This design is a nanobody modelled against UPF0250 protein MESMUL_06280 from Sutterellaceae. Every structure and outcome here is a computed prediction, and none comes from an assay.

Target sequence: MASSDSEKLLKFPSLFPIKVVGVAREGFTSEIHACVLDLVPDFDPESLENRLSSKGNYQSVTVRVIAQSQEHLDQIYLALNKIDGVKFIL

Starting nanobody: QVQLQESGGGLEQPGGSLRLSCATSGVTSTDTNMGWYRQAPGKQRELVATFFVNGRIKYADFVEGRFTISRDNAKNTVYLQMNGLRPEDTAVYYCHADVFDDEELILASYWGQGTQVTVSS

Modelled complex:
């Protein structure tokens, strides 16, 4: 009888934690930061988190963005996926 | 340890509805994207819908608003409500989990065995 209890709709604007994982390299974090600033001008750089995998081959950068709409969120994901060395985004 | 078990498939008429369920164990909502893929005979497996860990939902273009993915964390179950079924929706539907390993920064994919959906022509 019960239908799904999941969120029916994303609400906008809303805060999205986005974790970008890629091959560890110089410039990875700065390119992600620049990409996000281009699409989210009020992005808070203090919220950016950066970490290496246990063996150091991979790097994660987490950005917390306020997306204004589904289209805006999709733009952010599309742009981040084009950055060299990105393996996947959560 | 990760287990995904689909159910709810069957035979339907065009325009009909089915609700697929995927019972899950060994996953957590904080590190796992859940989704549905489908595979018709002779075709590659293709994404139908993903429910991301951060709440984002993505549908394949062919869904055209006819399907809805949902997740019930209390029941550890992911659903796909399929409305407006068409003969081209005939396929085996697979539950899929991408589990994030935070230490190694990798995704590990897991698949259910699939449930058949057949829409008569």
């Amino acid at each position: 009888m019960a239908s799904s209890d999941s969120e029916k709709l994303l609400k906008f604007p809303s805060l999205f934690p986005i974790k970008v994982v890629g091959v560890a390299r110089e410039g990875f974090t700065s390119e992600i930061h620049a990409c996000v600033l281009d699409l989210v001008p009020d992005f808070d750089p203090e919220s950016l988190e950066n970490r290496l995998s246990s063996k150091g081959n991979y790097q994660s950068v987490t950005v917390r963005v306020i997306a204004q709409s589904q289209e805006h969120l999709d733009q952010i994901y599309l742009a981040l996926n084009k950055i060299d060395g990105v393996k996947f985004i959560l | 340890q990760v287990q995904l078990q689909e159910s709810g498939g069957g035979l339907e008429q065009p325009g009909g509805s089915l609700r697929l369920s995927c019972a899950t164990s060994g996953v957590t909502s904080t590190d796992t994207n859940m989704g549905w893929y489908r595979q018709a005979p002779g075709k590659q497996r293709e994404l139908v819908a993903t429910f991301f860990v951060n709440g984002r939902i993505k549908y394949a273009d062919f869904v055209e608003g006819r399907f809805t993915i949902s997740r019930d964390n209390a029941k550890n179950t992911v659903y796909l409500q399929m409305n407006g079924l068409r003969p081209e929706d005939t396929a085996v539907y697979y539950c899929h989990a991408d589990v994030f390993d935070d230490e190694e920064l990798i995704l590990a994919s897991y698949w259910g065995q699939g449930t058949q959906v057949t829409v008569s022509s």

Residues are numbered sequentially along each chain, not by an antibody scheme. The binder grips mainly with two loops. In CDR2, Asn54 and Arg56 meet the target around a helix bearing Leu73 and Tyr77. In CDR3, Phe100, Leu105 and Leu107 lie on the target's strands, while Asp102 pairs with target Arg51. Each mutant is made from, and compared with, the best design so far.

Q: Is swapping Phe100 to Gly in CDR3 expected to increase affinity?

A: No, a large decrease is expected. The ring covers target Lys19, Val21, Phe88 and Leu90, whereas glycine makes no lasting contact. Binder Asp102 gains a salt bridge to target Lys19, but that apparently cannot make up for uncovering a largely hydrophobic patch.

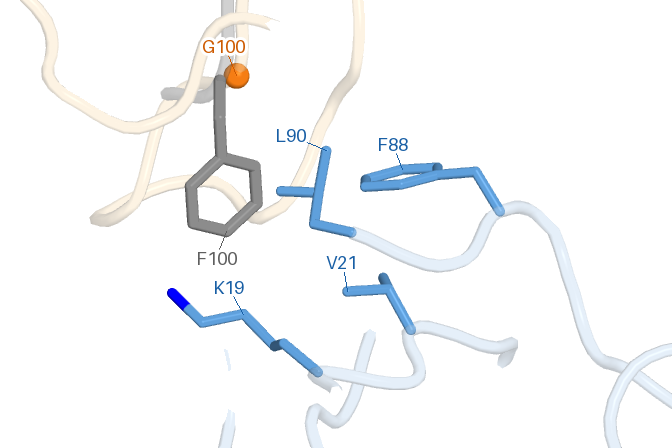
Phe100 to Gly, with the old side chain gray, the new residue orange, and target Lys19, Val21, Phe88 and Leu90 blue. Throughout, dashed lines are the polar contacts of just the one model drawn; the text counts only contacts that most of the models share.

Q: Is there any binding benefit from Leu107 to Trp in CDR3?

A: None; it is predicted to be a severe liability. Leucine rests against target Phe88, but the tryptophan mutant cannot be placed reliably. The double ring may be too bulky here.

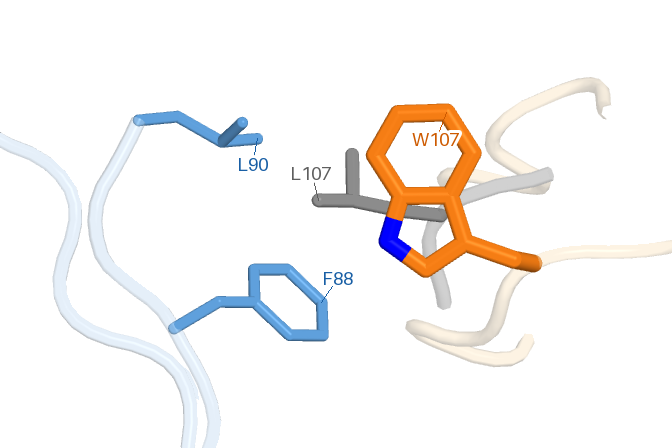
Leu107 to Trp, beside target Phe88 and Leu90.

Q: Which better describes the CDR3 mutant Leu105 to Trp: a stronger binder or a weaker one?

A: A weaker one, by prediction. Tryptophan keeps leucine's contacts with target Ser53, Tyr58, Gln59 and Ser60 and adds Val21, Arg51 and Leu52. However, the binder shifts, parting Asp102 from target Arg51 and Phe100 from target Lys19. The extra bulk seems to cost its neighbours more than it gains.

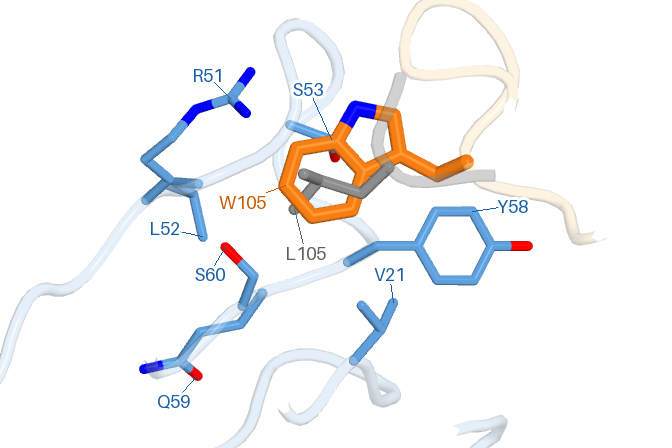
Leu105 to Trp, among target Val21, Arg51, Ser53 and Tyr58.

Q: In which direction does Ile106 to Gly in CDR3 push binding?

A: Nowhere; predicted binding stays about level. Isoleucine only grazes target Tyr58 and Phe88, and glycine still grazes Phe88, so there is probably little to lose. The starting design remains the best so far.

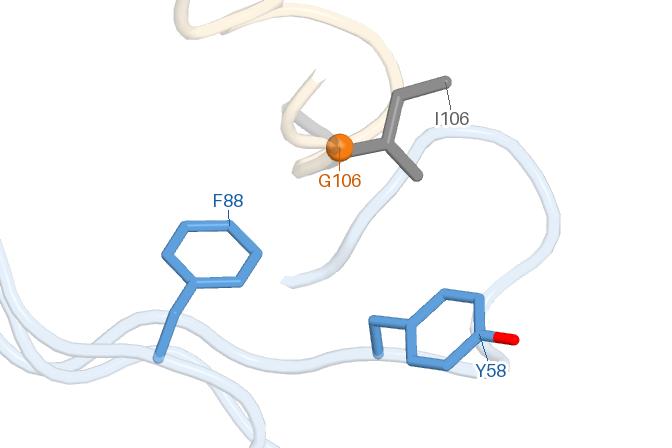
Ile106 to Gly, near target Tyr58 and Phe88.

Q: Should Asn54 to Met, Arg56 to Ile, Phe100 to Val and Asp102 to Glu together raise affinity?

A: No, a steep drop is expected. Met54 lacks asparagine's hydrogen bonds to target Pro17 and Tyr77, and Ile56 trades target Tyr77 for Leu10. Val100 covers only part of the ring's patch, and Glu102 pairs with target Lys19 instead of Arg51. The whole binder shifts, and no one swap can be blamed.

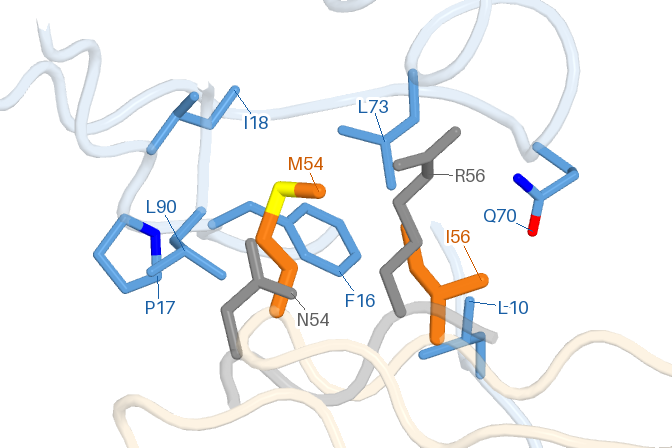
Asn54 to Met and Arg56 to Ile, near target Leu10, Phe16, Pro17 and Leu73.

Q: Does binding benefit from Asp102 to Pro in CDR3?

A: No, the predicted harm is large. Aspartate holds target Arg51 through a salt bridge and a backbone hydrogen bond, while the proline mutant has no dependable placement. Proline removes the charge and restricts the backbone, and either could matter.

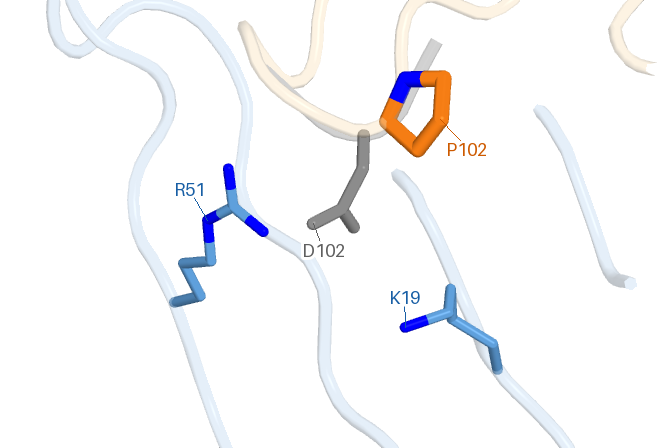
Asp102 to Pro, beside target Lys19 and Arg51.

Q: Is the CDR2 mutant Asn54 to Ser a stronger binder or a weaker one?

A: A stronger one in the model. Serine gives up the hydrogen bond to the backbone of target Pro17 but keeps the one to Tyr77, and nestles against Pro17 and Ile18. Binder Asn33 now bonds to the backbone of target Ile89 and touches Leu90, while binder Phe52 meets target Tyr77. The smaller residue may let the surfaces settle closer. This becomes the best design so far.

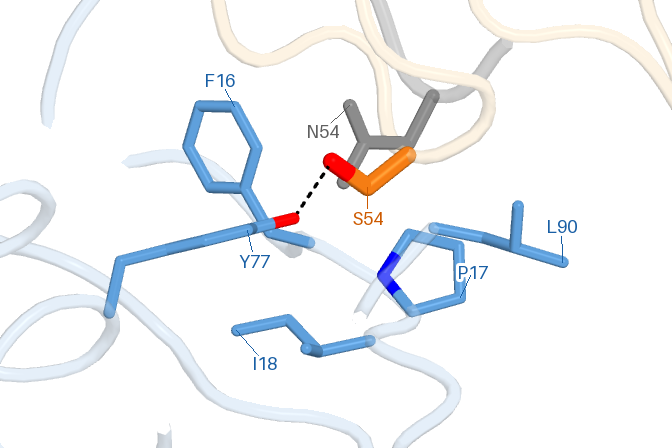
Asn54 to Ser, beside target Pro17, Ile18 and Tyr77.

Q: Which way do Phe52 to Glu, Ile57 to Leu, Lys58 to Asn and Glu104 to Gln push binding?

A: Downward, the model predicts. Glu52 hardly reaches the target, where the ring lay on Tyr77 and Leu90. Leu57 loses isoleucine's hold on target Leu10 and Gln70, and Gln104 drops a hydrogen bond to target Ser54. Position 58 has no stable contact either way. Binder Asn33 and Val53 also lose contacts, so the cause may be shared.

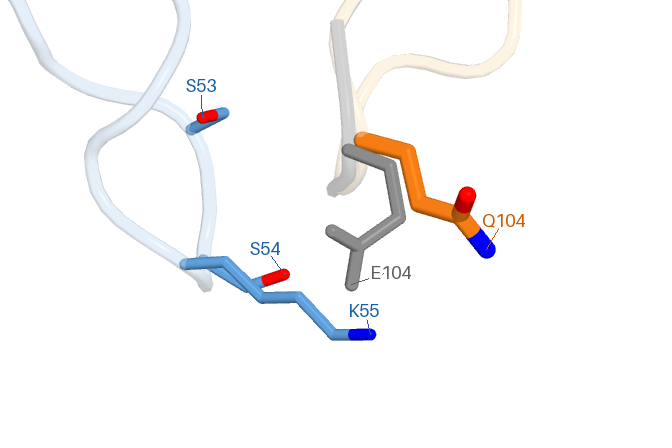
Glu104 to Gln, near target Ser53, Ser54 and Lys55.

Q: Is Ile57 to Thr in CDR2 expected to increase affinity?

A: No, a large decrease is expected. Isoleucine lies against target Leu10 and makes a backbone hydrogen bond to Gln70. Threonine merely brushes both, and binder Ser54 slips off target Ile18. A shorter, more polar side chain seems to anchor this stretch less well.

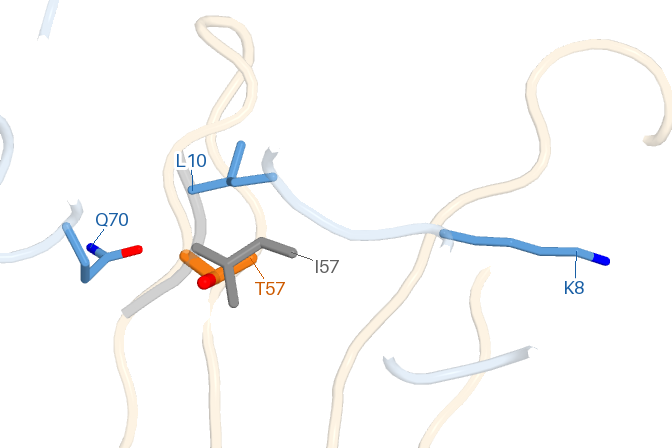
Ile57 to Thr, near target Lys8, Leu10 and Gln70.

Q: Is there any binding benefit from Ser54 to Trp in CDR2?

A: None; the model makes it a heavy liability. Tryptophan leans on target Leu73 and Tyr77, giving up Pro17, Ile18 and the hydrogen bond to Tyr77. The contacts that binder Asn33 and Phe52 gained with serine vanish too, suggesting that bulk props the interface open.

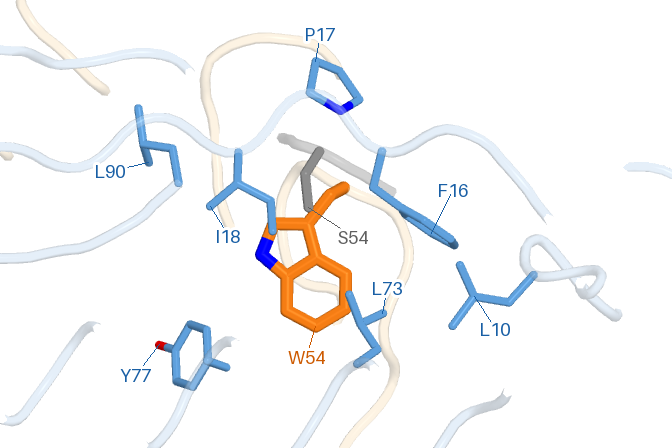
Ser54 to Trp, among target Pro17, Ile18, Leu73 and Tyr77.

Q: Do Val53 to Ile, Arg56 to Trp, Asp102 to Tyr and Glu103 to Ile make a stronger binder or a weaker one?

A: A far weaker one, by prediction. Ile53 and Ile103 preserve the old contacts, and Trp56 replaces a salt bridge to target Asp74 with a hydrogen bond. Tyr102 keeps the backbone bond to target Arg51 but cannot form the salt bridge. That loss is a plausible contributor, though untested alone, and binder Asn33 also lets go.

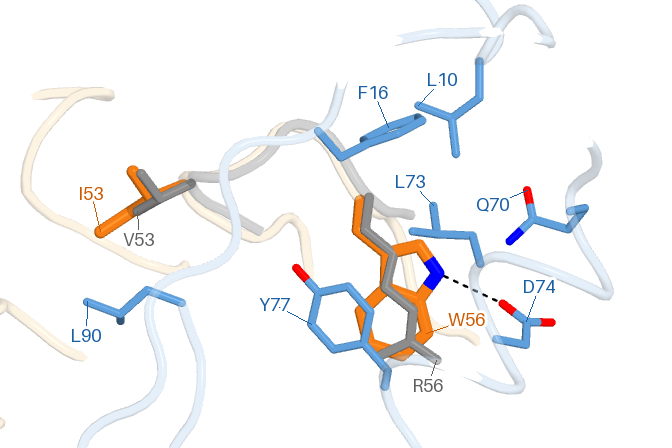
Arg56 to Trp and Val53 to Ile, near target Leu73, Asp74, Tyr77 and Leu90.

Q: In which direction does Leu107 to Tyr in CDR3 push binding?

A: Sharply downward in the prediction. As with tryptophan, leucine's fit against target Phe88 gives way to a complex that cannot be modelled with confidence. Both results suggest limited room for a large ring.

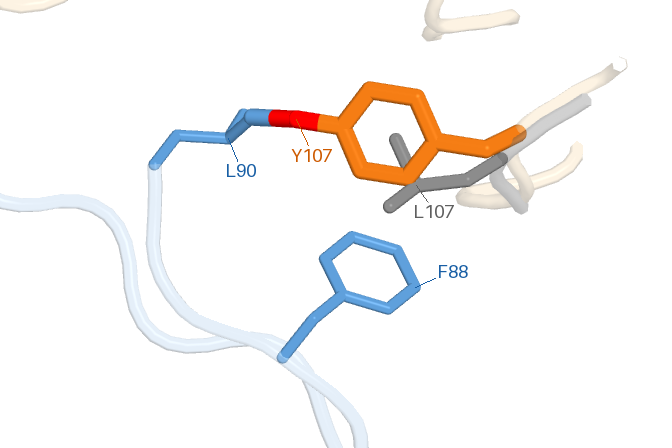
Leu107 to Tyr, beside target Phe88 and Leu90.

Q: Should Phe52 to Tyr in CDR2 raise affinity?

A: Yes, an increase is expected. Both rings lie against target Tyr77 and Leu90, and the added hydroxyl shows no new bond, so the contacts do not explain the gain. Tyr52 joins Ser54 in the best design so far.

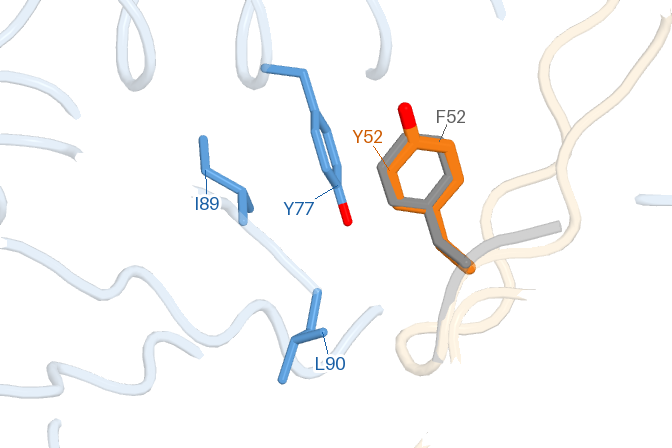
Phe52 to Tyr, beside target Tyr77, Ile89 and Leu90.

Q: Does binding benefit from Leu105 to Met in CDR3?

A: No benefit and no harm are predicted. Methionine keeps leucine's contacts and extends to target Arg51 and Leu52. Its flexible chain may fit more easily than tryptophan did, but the extra reach earns nothing evident, and leucine stays.

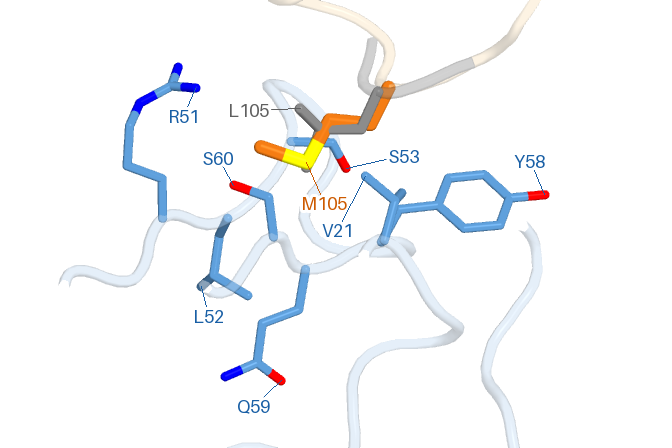
Leu105 to Met, among target Arg51, Leu52, Ser53 and Tyr58.

Q: Do Phe51 to Asn, Arg56 to Tyr, Phe100 to Tyr and Leu105 to Met make a stronger binder or a weaker one?

A: A stronger one, as computed. Tyr56 lies along target Leu73, Asp74 and Tyr77, with a hydrogen bond to Asp74 replacing the salt bridge. Tyr100 covers the same patch as phenylalanine, Met105 again reaches further, and Asn51 loses only a glancing touch on target Lys8. Binder Tyr52 also gains target Ile89. Met105 was neutral alone, and the credit cannot be assigned to any one swap. All four enter the best design so far.

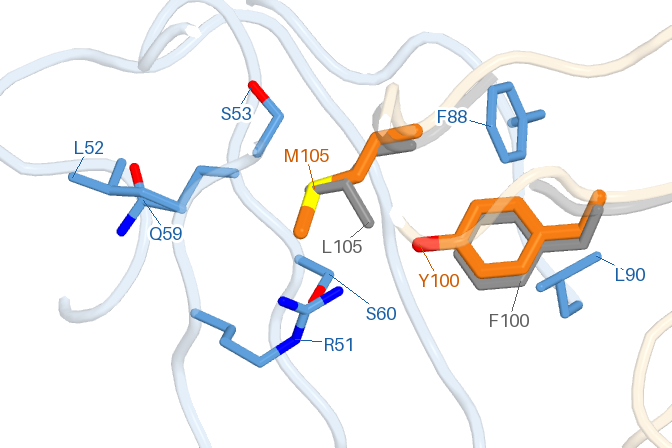
Leu105 to Met and Phe100 to Tyr, near target Arg51, Ser53, Phe88 and Leu90.

Q: Which way does Tyr56 to Lys in CDR2 push binding?

A: Downward, the model says. Lysine forms a salt bridge with target Asp74 and still touches Leu73 and Tyr77, but binder Tyr52 loses target Ile89 and binder Ser54 loses target Pro17. Tyrosine's broad face may support the loop better than a charged, flexible chain.

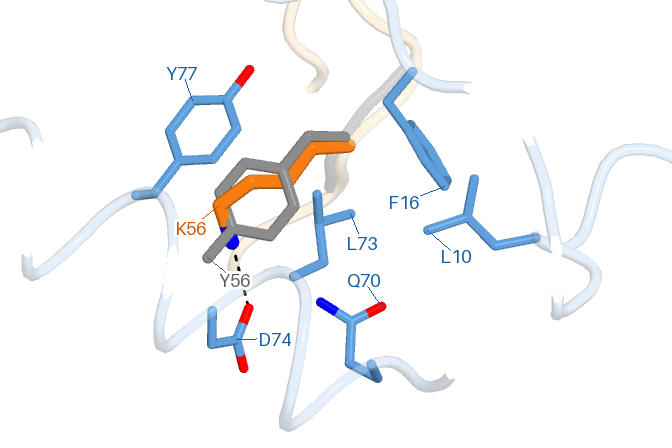
Tyr56 to Lys, beside target Leu73, Asp74 and Tyr77.

Q: Are Ser54 to Thr, Tyr56 to Arg, Met105 to Leu and Leu107 to Lys expected to increase affinity?

A: No, a large decrease is expected. The swapped residues keep their partners, with Arg56 forming a salt bridge to target Asp74. The losses lie next door: binder Tyr52 leaves target Ile89 and Leu90, and binder Ile57 leaves target Leu10. Lys107 also puts a charge beside hydrophobic target Phe88, but its share of the harm is unknown.

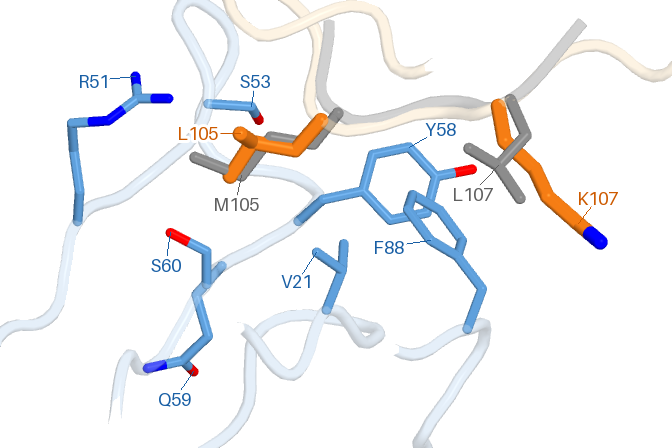
Met105 to Leu and Leu107 to Lys, near target Arg51, Tyr58 and Phe88.

Q: Is there any binding benefit from Ile57 to Thr, Tyr100 to Gly, Met105 to Leu and Leu107 to Lys?

A: None; the set is a predicted liability. Thr57 keeps the backbone bond to target Gln70 but loses Leu10, and Gly100 vacates nearly all of the ring's patch. Leu105 trades target Arg51 and Leu52 for Val21, while Lys107 stays on target Phe88. The drop is milder than Thr57 or Gly100 caused alone in earlier designs, which the contacts do not clearly explain.

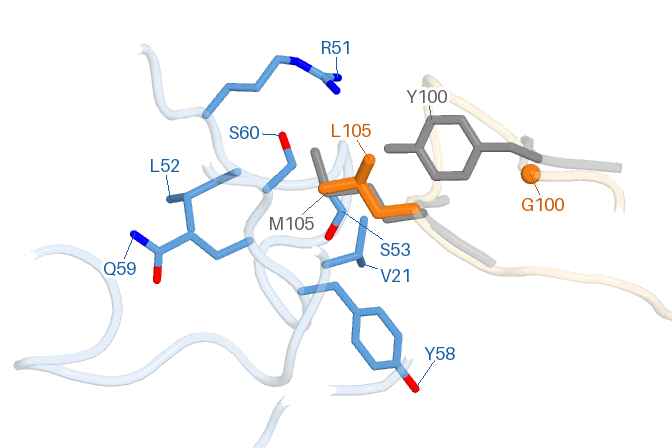
Met105 to Leu and Tyr100 to Gly, near target Val21, Arg51 and Tyr58.

The best design overall carries Phe51 to Asn, Phe52 to Tyr, Asn54 to Ser, Arg56 to Tyr, Phe100 to Tyr and Leu105 to Met. It is predicted to bind far better than the start, with a confidently modelled interface.

Final nanobody: QVQLQESGGGLEQPGGSLRLSCATSGVTSTDTNMGWYRQAPGKQRELVATNYVSGYIKYADFVEGRFTISRDNAKNTVYLQMNGLRPEDTAVYYCHADVYDDEEMILASYWGQGTQVTVSS

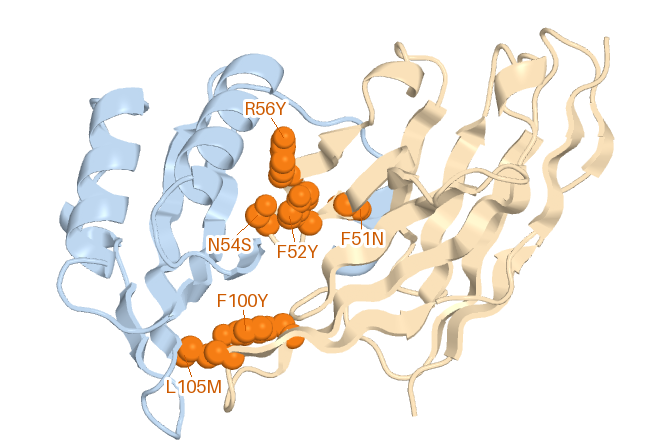
The final complex, with the target pale blue, the binder pale orange and the side chains that differ from the start as orange spheres.

In CDR2, the predictions favor a small polar serine at 54 that bonds to target Tyr77, flanked by tyrosines: one at 52 against target Tyr77 and Leu90, and one at 56 along the helix at target Leu73 and Asp74. They also favor isoleucine at 57 against target Leu10.

In CDR3, they favor an aromatic ring at 100 over target Lys19, Val21, Phe88 and Leu90, aspartate at 102 facing target Arg51, leucine or methionine at 105, and leucine at 107 against target Phe88. Position 106 appears to need little.

They disfavor tryptophan at 54 or 105, large rings at 107, proline at 102, glycine at 100, threonine at 57 and lysine in place of Tyr56. In these models, a larger side chain or an extra salt bridge tends not to pay when neighbouring residues lose their hold.